# Side-chain edits in a minibinder against spermine/spermidine acetyltransferase

The binder covers a largely helical surface of spermine/spermidine acetyltransferase from Cyanobacteriota. Hydrophobic side chains lie there among arginines, glutamines and acidic residues, with loops and strands completing the site.

Target sequence: MTLKIRPALANDIPLIDAYIRKKSEFDRAVGAYQGVLGVTPDKLQQTLFGAVPFAYVLFSELNDSPVGFALYGFRYSSFAGQPSIWLDDLYIDEMQRSQGAGAALMHHLAQIAQEYNCTHLAWTADARNIRGLQFYDRISATVTEQRGTRCFLSWAPKVGDRAKSHN

Starting minibinder, 84 residues: GMTLRERLKMMTPAELKEIVEAHLRALRLEGKDPAQITSIDVDDNKIIVIRGDVEPFVDFFREVMGDYYELDYDGNVLTLRQRQ

Predicted starting complex, target first:
């Protein structure tokens, strides 16, 4: 079995759309999302693959078949003079969970953070999503704040520890 | 920050019940019908008891809750007790 991570290309927009819809359905089932999705393939083309991408997508693949995705972007701290990664979505297909696909995506994001001298990665998760929180605990991410059912997480992975080279 | 283990120990019985219900709702997205679960009860000691045809869901709950709960499956009853 071969597990690999690859960036999305514009031809992947149908797959990106499908994963965003799966993630939203999961969030709705947990109670974390109650809205109507506004995402469309045209919006994905314009916002992810236009002249100025506002976010990036990675897929995890097992034997050349997609099994999950991550959607992320960068934030900037003017006082640090450094970026951080904001992880907007992480989703693994149920049948492929516990195969390491989530860990592989997070490891790859840590490598991107190292490449760009990011201070950390951050995201939110619903307090009711115990499987997700358990996964984040296993990689040593920290809940820094909780507002209602929304947990805010931070992760400073130890890959080539430039994050400790700080002001 | 507070670990997930610490957070689970501080949850109320109603919050623990909602966690179980939320994950059962999510299972429908995966083609598993939780209608076979007839009750979910959490007592004042935070022991979780799930009744019905629970056998198809035991491995799911072990994966999701097993780091923090001991699972005891007997017939049509799945019991989860917090690990120390």
């Amino acid at each position: 079995m071969t597990l690999k991570i690859r960036p999305a290309l514009a031809n992947d927009i149908p797959l990106i759309d499908a994963y965003i819809r799966k993630k939203s359905e999961f969030d709705r089932a947990v109670g974390a999302y109650q809205g109507v999705l506004g995402v469309t393939p045209d919006k994905l083309q314009q916002t992810l693959f236009g002249a100025v991408p506002f976010a990036y997508v990675l897929f995890s693949e097992l034997n050349d078949s997609p099994v999950g995705f991550a959607l992320y972007g960068f934030r900037y701290s003017s006082f640090a003079g450094q970026p951080s990664i904001w992880l907007d979505d992480l989703y693994i297909d149920e049948m492929q969970r516990s195969q390491g696909a989530g860990a592989a995506l997070m490891h790859h994001l840590a490598q991107i953070a190292q490449e760009y001298n990011c201070t950390h990665l951050a995201w939110t998760a619903d307090a009711r999503n115990i499987r997700g929180l358990q996964f984040y605990d296993r990689i040593s991410a920290t809940v820094t704040e909780q507002r209602g059912t929304r947990c805010f997480l931070s992760w400073a992975p130890k890959v080539g520890d430039r994050a400790k080279s700080h002001n | 920050g507070m670990t997930l283990r610490e957070r689970l120990k501080m949850m109320t019985p109603a919050e623990l019940k909602e966690i179980v219900e939320a994950h059962l709702r999510a299972l429908r997205l995966e083609g598993k019908d939780p209608a076979q679960i007839t009750s979910i009860d959490v007592d004042d000691n935070k022991i979780i008891v799930i009744r019905g045809d629970v056998e198809p869901f035991v491995d799911f709950f072990r994966e999701v809750m097993g780091d923090y709960y001991e699972l005891d499956y007997d017939g049509n009853v799945l019991t989860l007790r917090q690990r120390q």

All structures and binding effects described here are computed, not measured. Each variant is made from the parent sequence, meaning the best design so far, and compared with it.

## Y68L

Binder Y68, in a loop, lies against target Q134 and hydrogen-bonds to target D137. The interaction made by the Y68L variant is predicted to lose much of the parent sequence's strength. No reliable bound arrangement emerges. Leucine has neither the ring nor the hydroxyl, and either loss could matter at this polar patch.

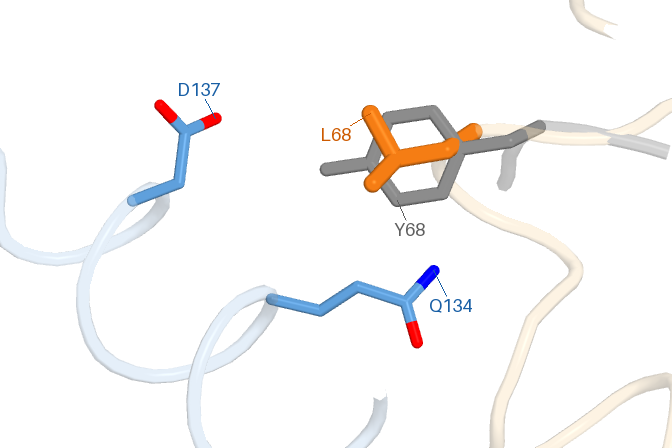
Y68L beside target Q134 and D137, with the old side chain gray, the new one orange and target residues blue. Only one of the repeated predictions is pictured each time, with dashes for its possible hydrogen bonds; the text counts only contacts that most of the models share.

## E63G

In the binder's third helix, E63 forms a salt bridge with target R131 and hydrogen-bonds to target S98 and, through the backbone, Q134. E63G appears in the prediction to impair binding. The binder's placement becomes uncertain. Glycine removes the charge pair and may also loosen the helix.

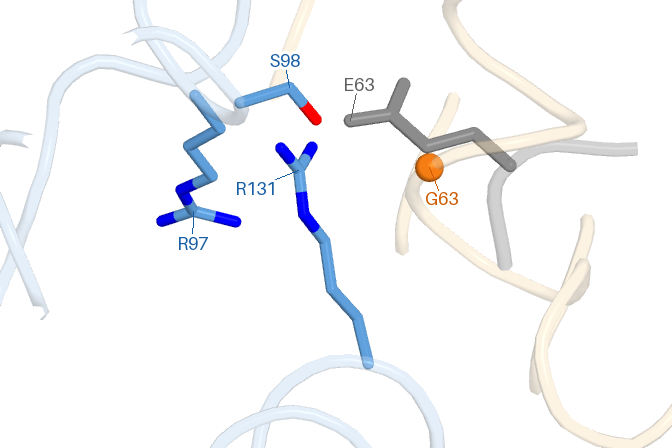
E63G with target R97, S98 and R131.

## L8F/R25M/L29Y

Binder L8, in the first helix, grazes target I130. In the second helix, binder R25 rests on target A29 and hydrogen-bonds to its backbone, while binder L29 meets target E25 and F26. Relative to the parent sequence, L8F/R25M/L29Y is expected to bind far worse. No convincing complex results. Crowding by the new rings or loss of the hydrogen bond could contribute, but the effects cannot be separated.

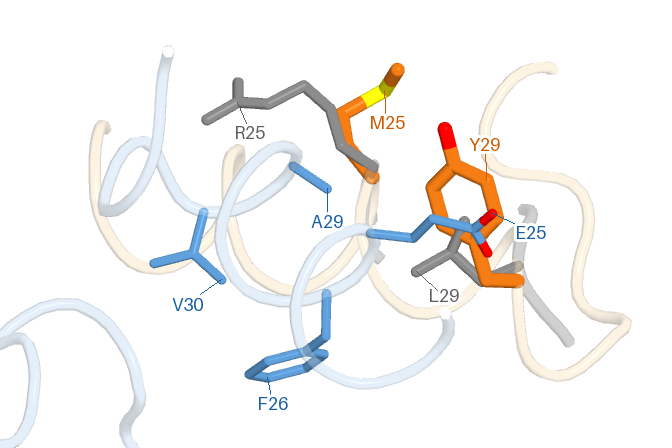
L29Y and R25M with target E25, F26, A29 and V30.

## V64K

Binder V64, in the third helix, sits against target I130 and R131. Once V64K is introduced, the design becomes a much weaker binder in the model. Its position on the target is unresolved, plausibly because lysine brings a long, positive side chain up against an arginine.

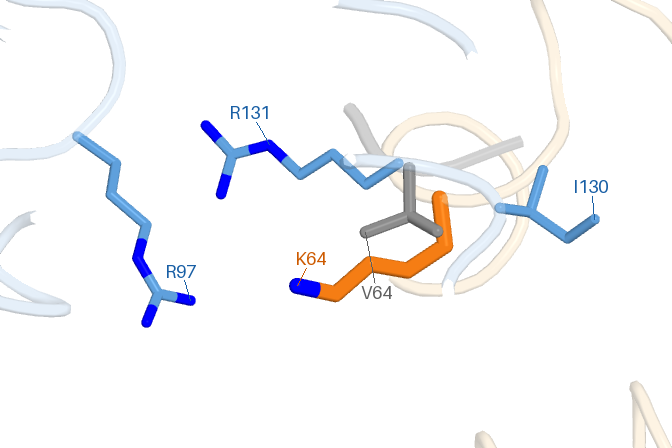
V64K with target R97, I130 and R131.

## G1V

G1, at the binder's N-terminus, only brushes target V143. The model says G1V leaves the interface about as strong as before. Valine reaches target T142, while binder E63 loses its hydrogen bond to target S98. These changes may offset each other or simply matter little, and the starting design remains the parent sequence.

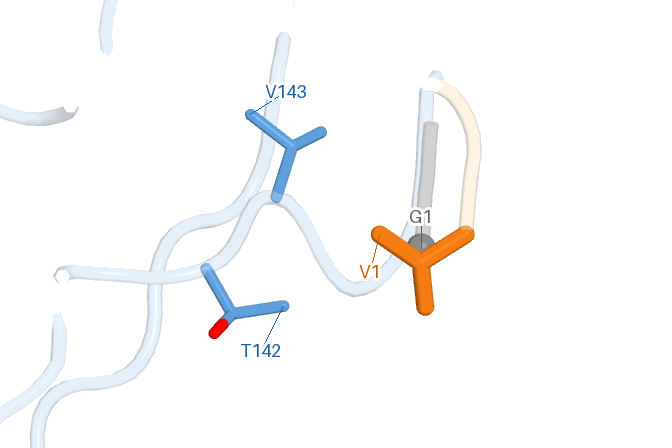
G1V with target T142 and V143.

## R7L/M11K/R28K

Binder R7, in the first helix, contacts target V143 and hydrogen-bonds to target Q146. The binder's loop residue M11 skims target A127, and its second-helix R28 has no lasting target contact. The interaction made by the R7L/M11K/R28K variant gains predicted strength over the parent sequence, and all three edits carry forward.

Binder L7 keeps the contact with target V143, and binder K11 takes over the bond to target Q146. Binder L4 adds packing and a backbone hydrogen bond with target D137, and binder R25 bonds to the backbone of target V30. Dividing arginine's packing and polar roles between two residues may help, though no edit can be credited alone.

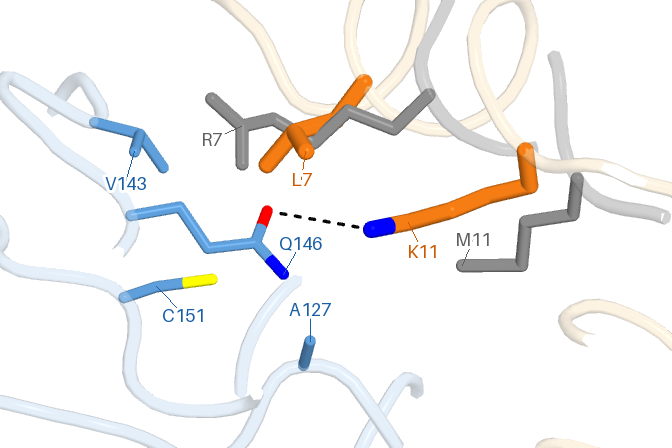
R7L and M11K with target A127, V143, Q146 and C151.

## Q36K

Binder Q36 lies in a loop and makes no persistent contact with the target. Q36K appears to improve computed binding and joins the parent sequence. The lysine does not engage the target steadily either, so the contacts leave this gain unexplained.

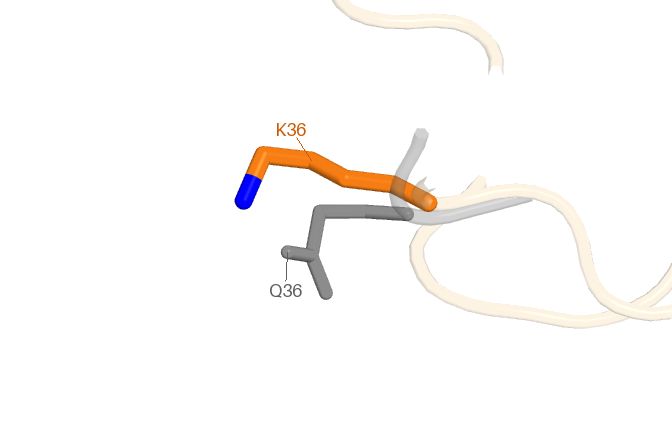
Q36K, with no target residue near enough to be drawn.

## E18L

Binder E18, in the second helix, lies along target R128 and forms a salt bridge with it. Relative to the parent sequence, E18L probably binds far worse, according to the model. Leucine hardly reaches the arginine, and binder R25 loses its packing against target A29. An acidic side chain likely suits this positive neighbour better than a hydrocarbon does.

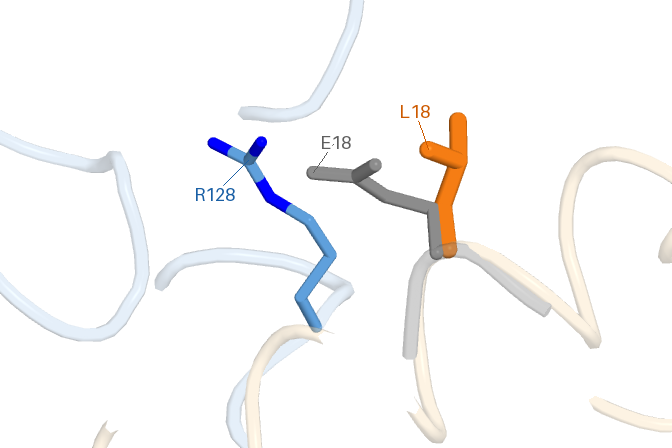
E18L with target R128.

## A22E

Binder A22, also in the second helix, nestles against target V30 and R128. With A22E introduced, the design is predicted to become a far weaker binder. The calculation finds no dependable way to seat it. Although glutamate could in principle pair with the arginine, the space is probably too tight.

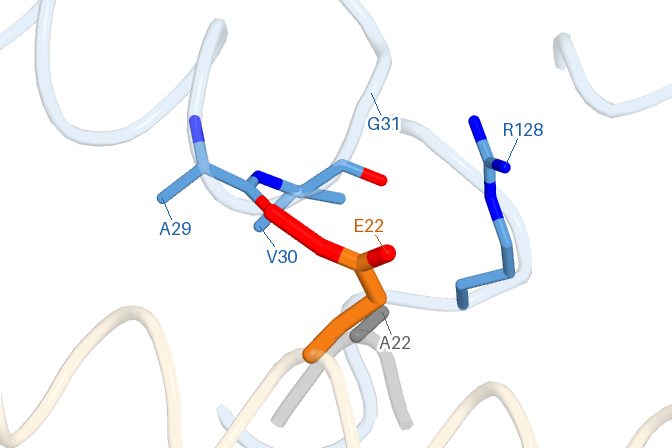
A22E with target A29, V30, G31 and R128.

## L29V

In the current parent sequence, the binder's second-helix L29 rests on target A29. The model says L29V weakens the interface. Valine contacts target E25 and A29, and binder L7, L8 and E30 gain packing, but E30 loses a salt bridge with target R131. That loss, or valine's poorer fit to a helix, may outweigh the added packing.

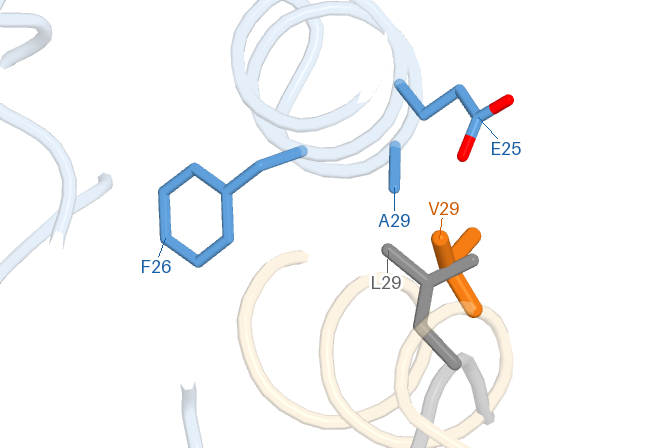
L29V with target E25, F26 and A29.

## L7V

Binder L7, in the first helix, now makes only glancing contact with target L133, Q146 and C151. The modelled interaction of the L7V variant loses a great deal of strength against the parent sequence. Yet valine settles against target V143, and binder E63 gains a salt bridge with target R131, so the contacts do not explain the result. Branching close to the backbone may destabilize the helix.

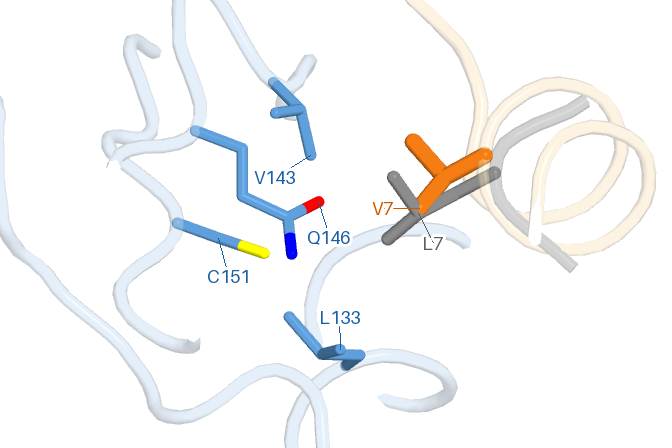
L7V with target L133, V143, Q146 and C151.

## L29Q

This edit puts an amide in place of binder L29, the second-helix leucine that touches target A29. L29Q appears to impair predicted binding severely, leaving no trustworthy bound structure. Taken with L29V, this suggests that both leucine's hydrophobicity and its shape matter. The variant containing L29Y fits that reading but cannot confirm it.

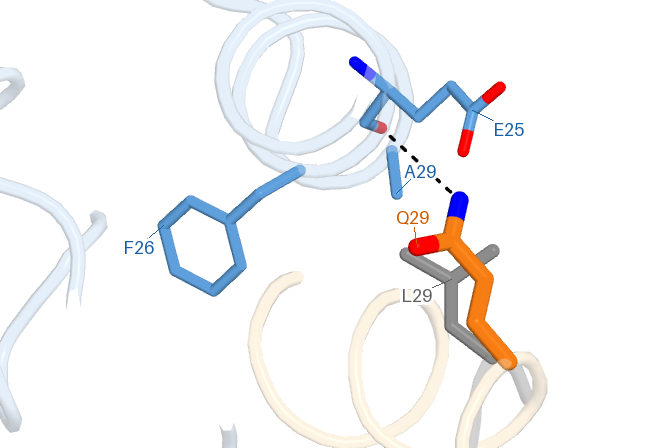
L29Q with target E25, F26 and A29.

## F60D

Binder F60, in the third helix, leans on target R131. Relative to the parent sequence, F60D is predicted to bind far better, and it is carried forward.

Binder D60 and E63 now both form salt bridges with target R131. Binder H23 gains packing on that arginine while giving up its contact with target N129 and its bond to the backbone of target R128. Binder L8 closes onto target I130, and binder L4 loses its backbone hydrogen bond to target D137. The likely benefit is that paired carboxylates complement the arginine's charge better than the aromatic ring does.

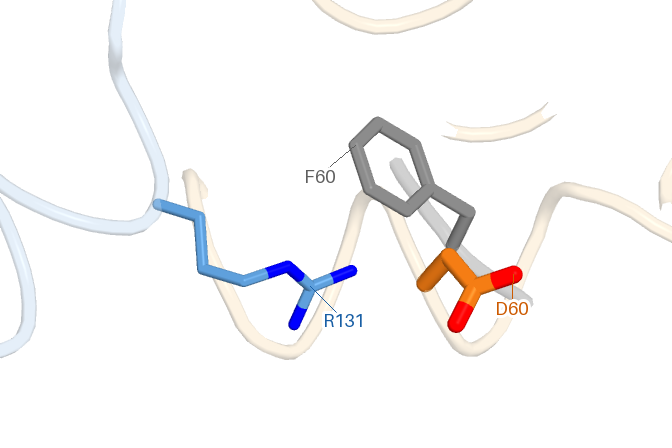
F60D with target R131.

## E18Y/H23Y/V64D

Binder E18 contacts target R128, while binder H23 and V64, from the second and third helices, both meet target I130 and R131. Once E18Y/H23Y/V64D is introduced, the design is expected to be a weaker binder.

Binder Y18 scarcely meets target R128, and binder Y23 retains only target I130. Binder D64 and E30 form salt bridges with target R131, but binder D60 and E63 lose theirs. The arginine seems merely to exchange partners, although the decline cannot be assigned to any one edit.

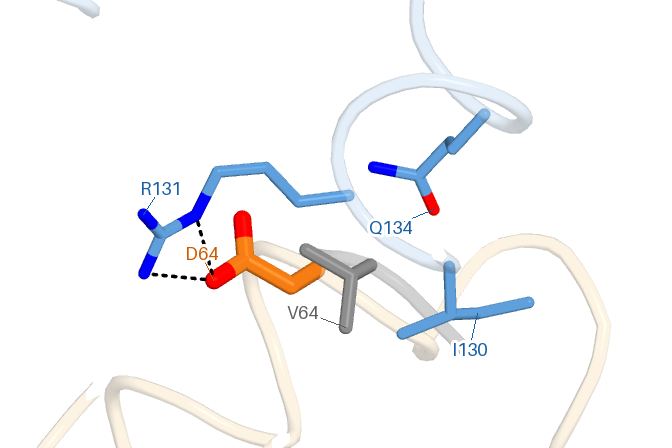
V64D with target I130, R131 and Q134.

## L8M

Binder L8, in the first helix, now presses against target I130. The model says L8M weakens the interface. Methionine keeps that contact, and binder L4 regains its backbone hydrogen bond to target D137, so the contacts offer no clear cause. The more flexible side chain may cost more to hold in place.

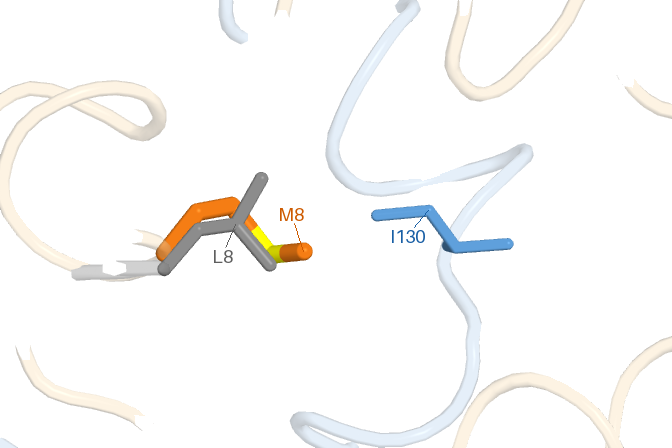
L8M with target I130.

## The resulting design

The best design overall carries R7L/M11K/R28K/Q36K/F60D. It is predicted to bind far better than the starting design, and its interface is modelled with confidence.

Final sequence: GMTLRELLKMKTPAELKEIVEAHLRALKLEGKDPAKITSIDVDDNKIIVIRGDVEPFVDDFREVMGDYYELDYDGNVLTLRQRQ

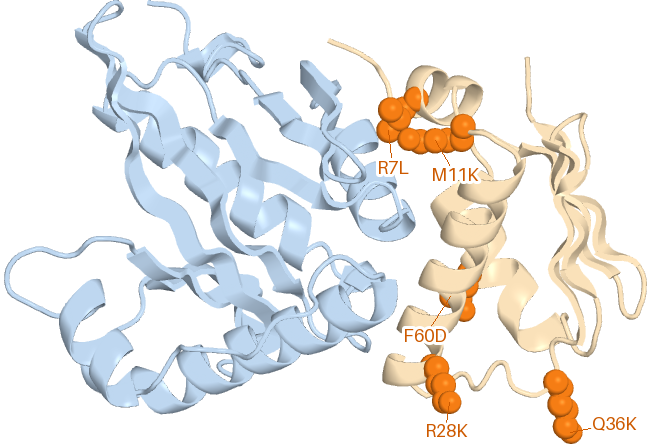
The final complex, with the target pale blue, the binder pale orange and side chains that differ from the start as orange spheres.

## What this target wants from a binder

The predictions favor mostly hydrophobic packing around target I130, supplied by binder L4, L8, I19, H23 and V64. Beside this patch they favor acids facing the target's arginines: binder D60 and E63 at R131, and binder E18 at R128. Binder E30 also pairs with target R97, although no edit tests it.

Along the target helix spanning E25 to V30, the preferred binder has a small side chain at position 22 and leucine at 29. Elsewhere it keeps tyrosine at 68 for target Q134 and D137. It also has leucine at 7 and a lysine at 11 that bonds to target Q146, both introduced alongside K28. Lysine at binder position 36 is favored without an evident contact.

The predictions argue against positive charge at binder position 64, glutamate at 22, glutamine at 29, and removing the acids at 18 or 63. Even conservative replacements of the binder's helical leucines, by valine at 7 or 29 or methionine at 8, lower predicted binding despite retained or added packing.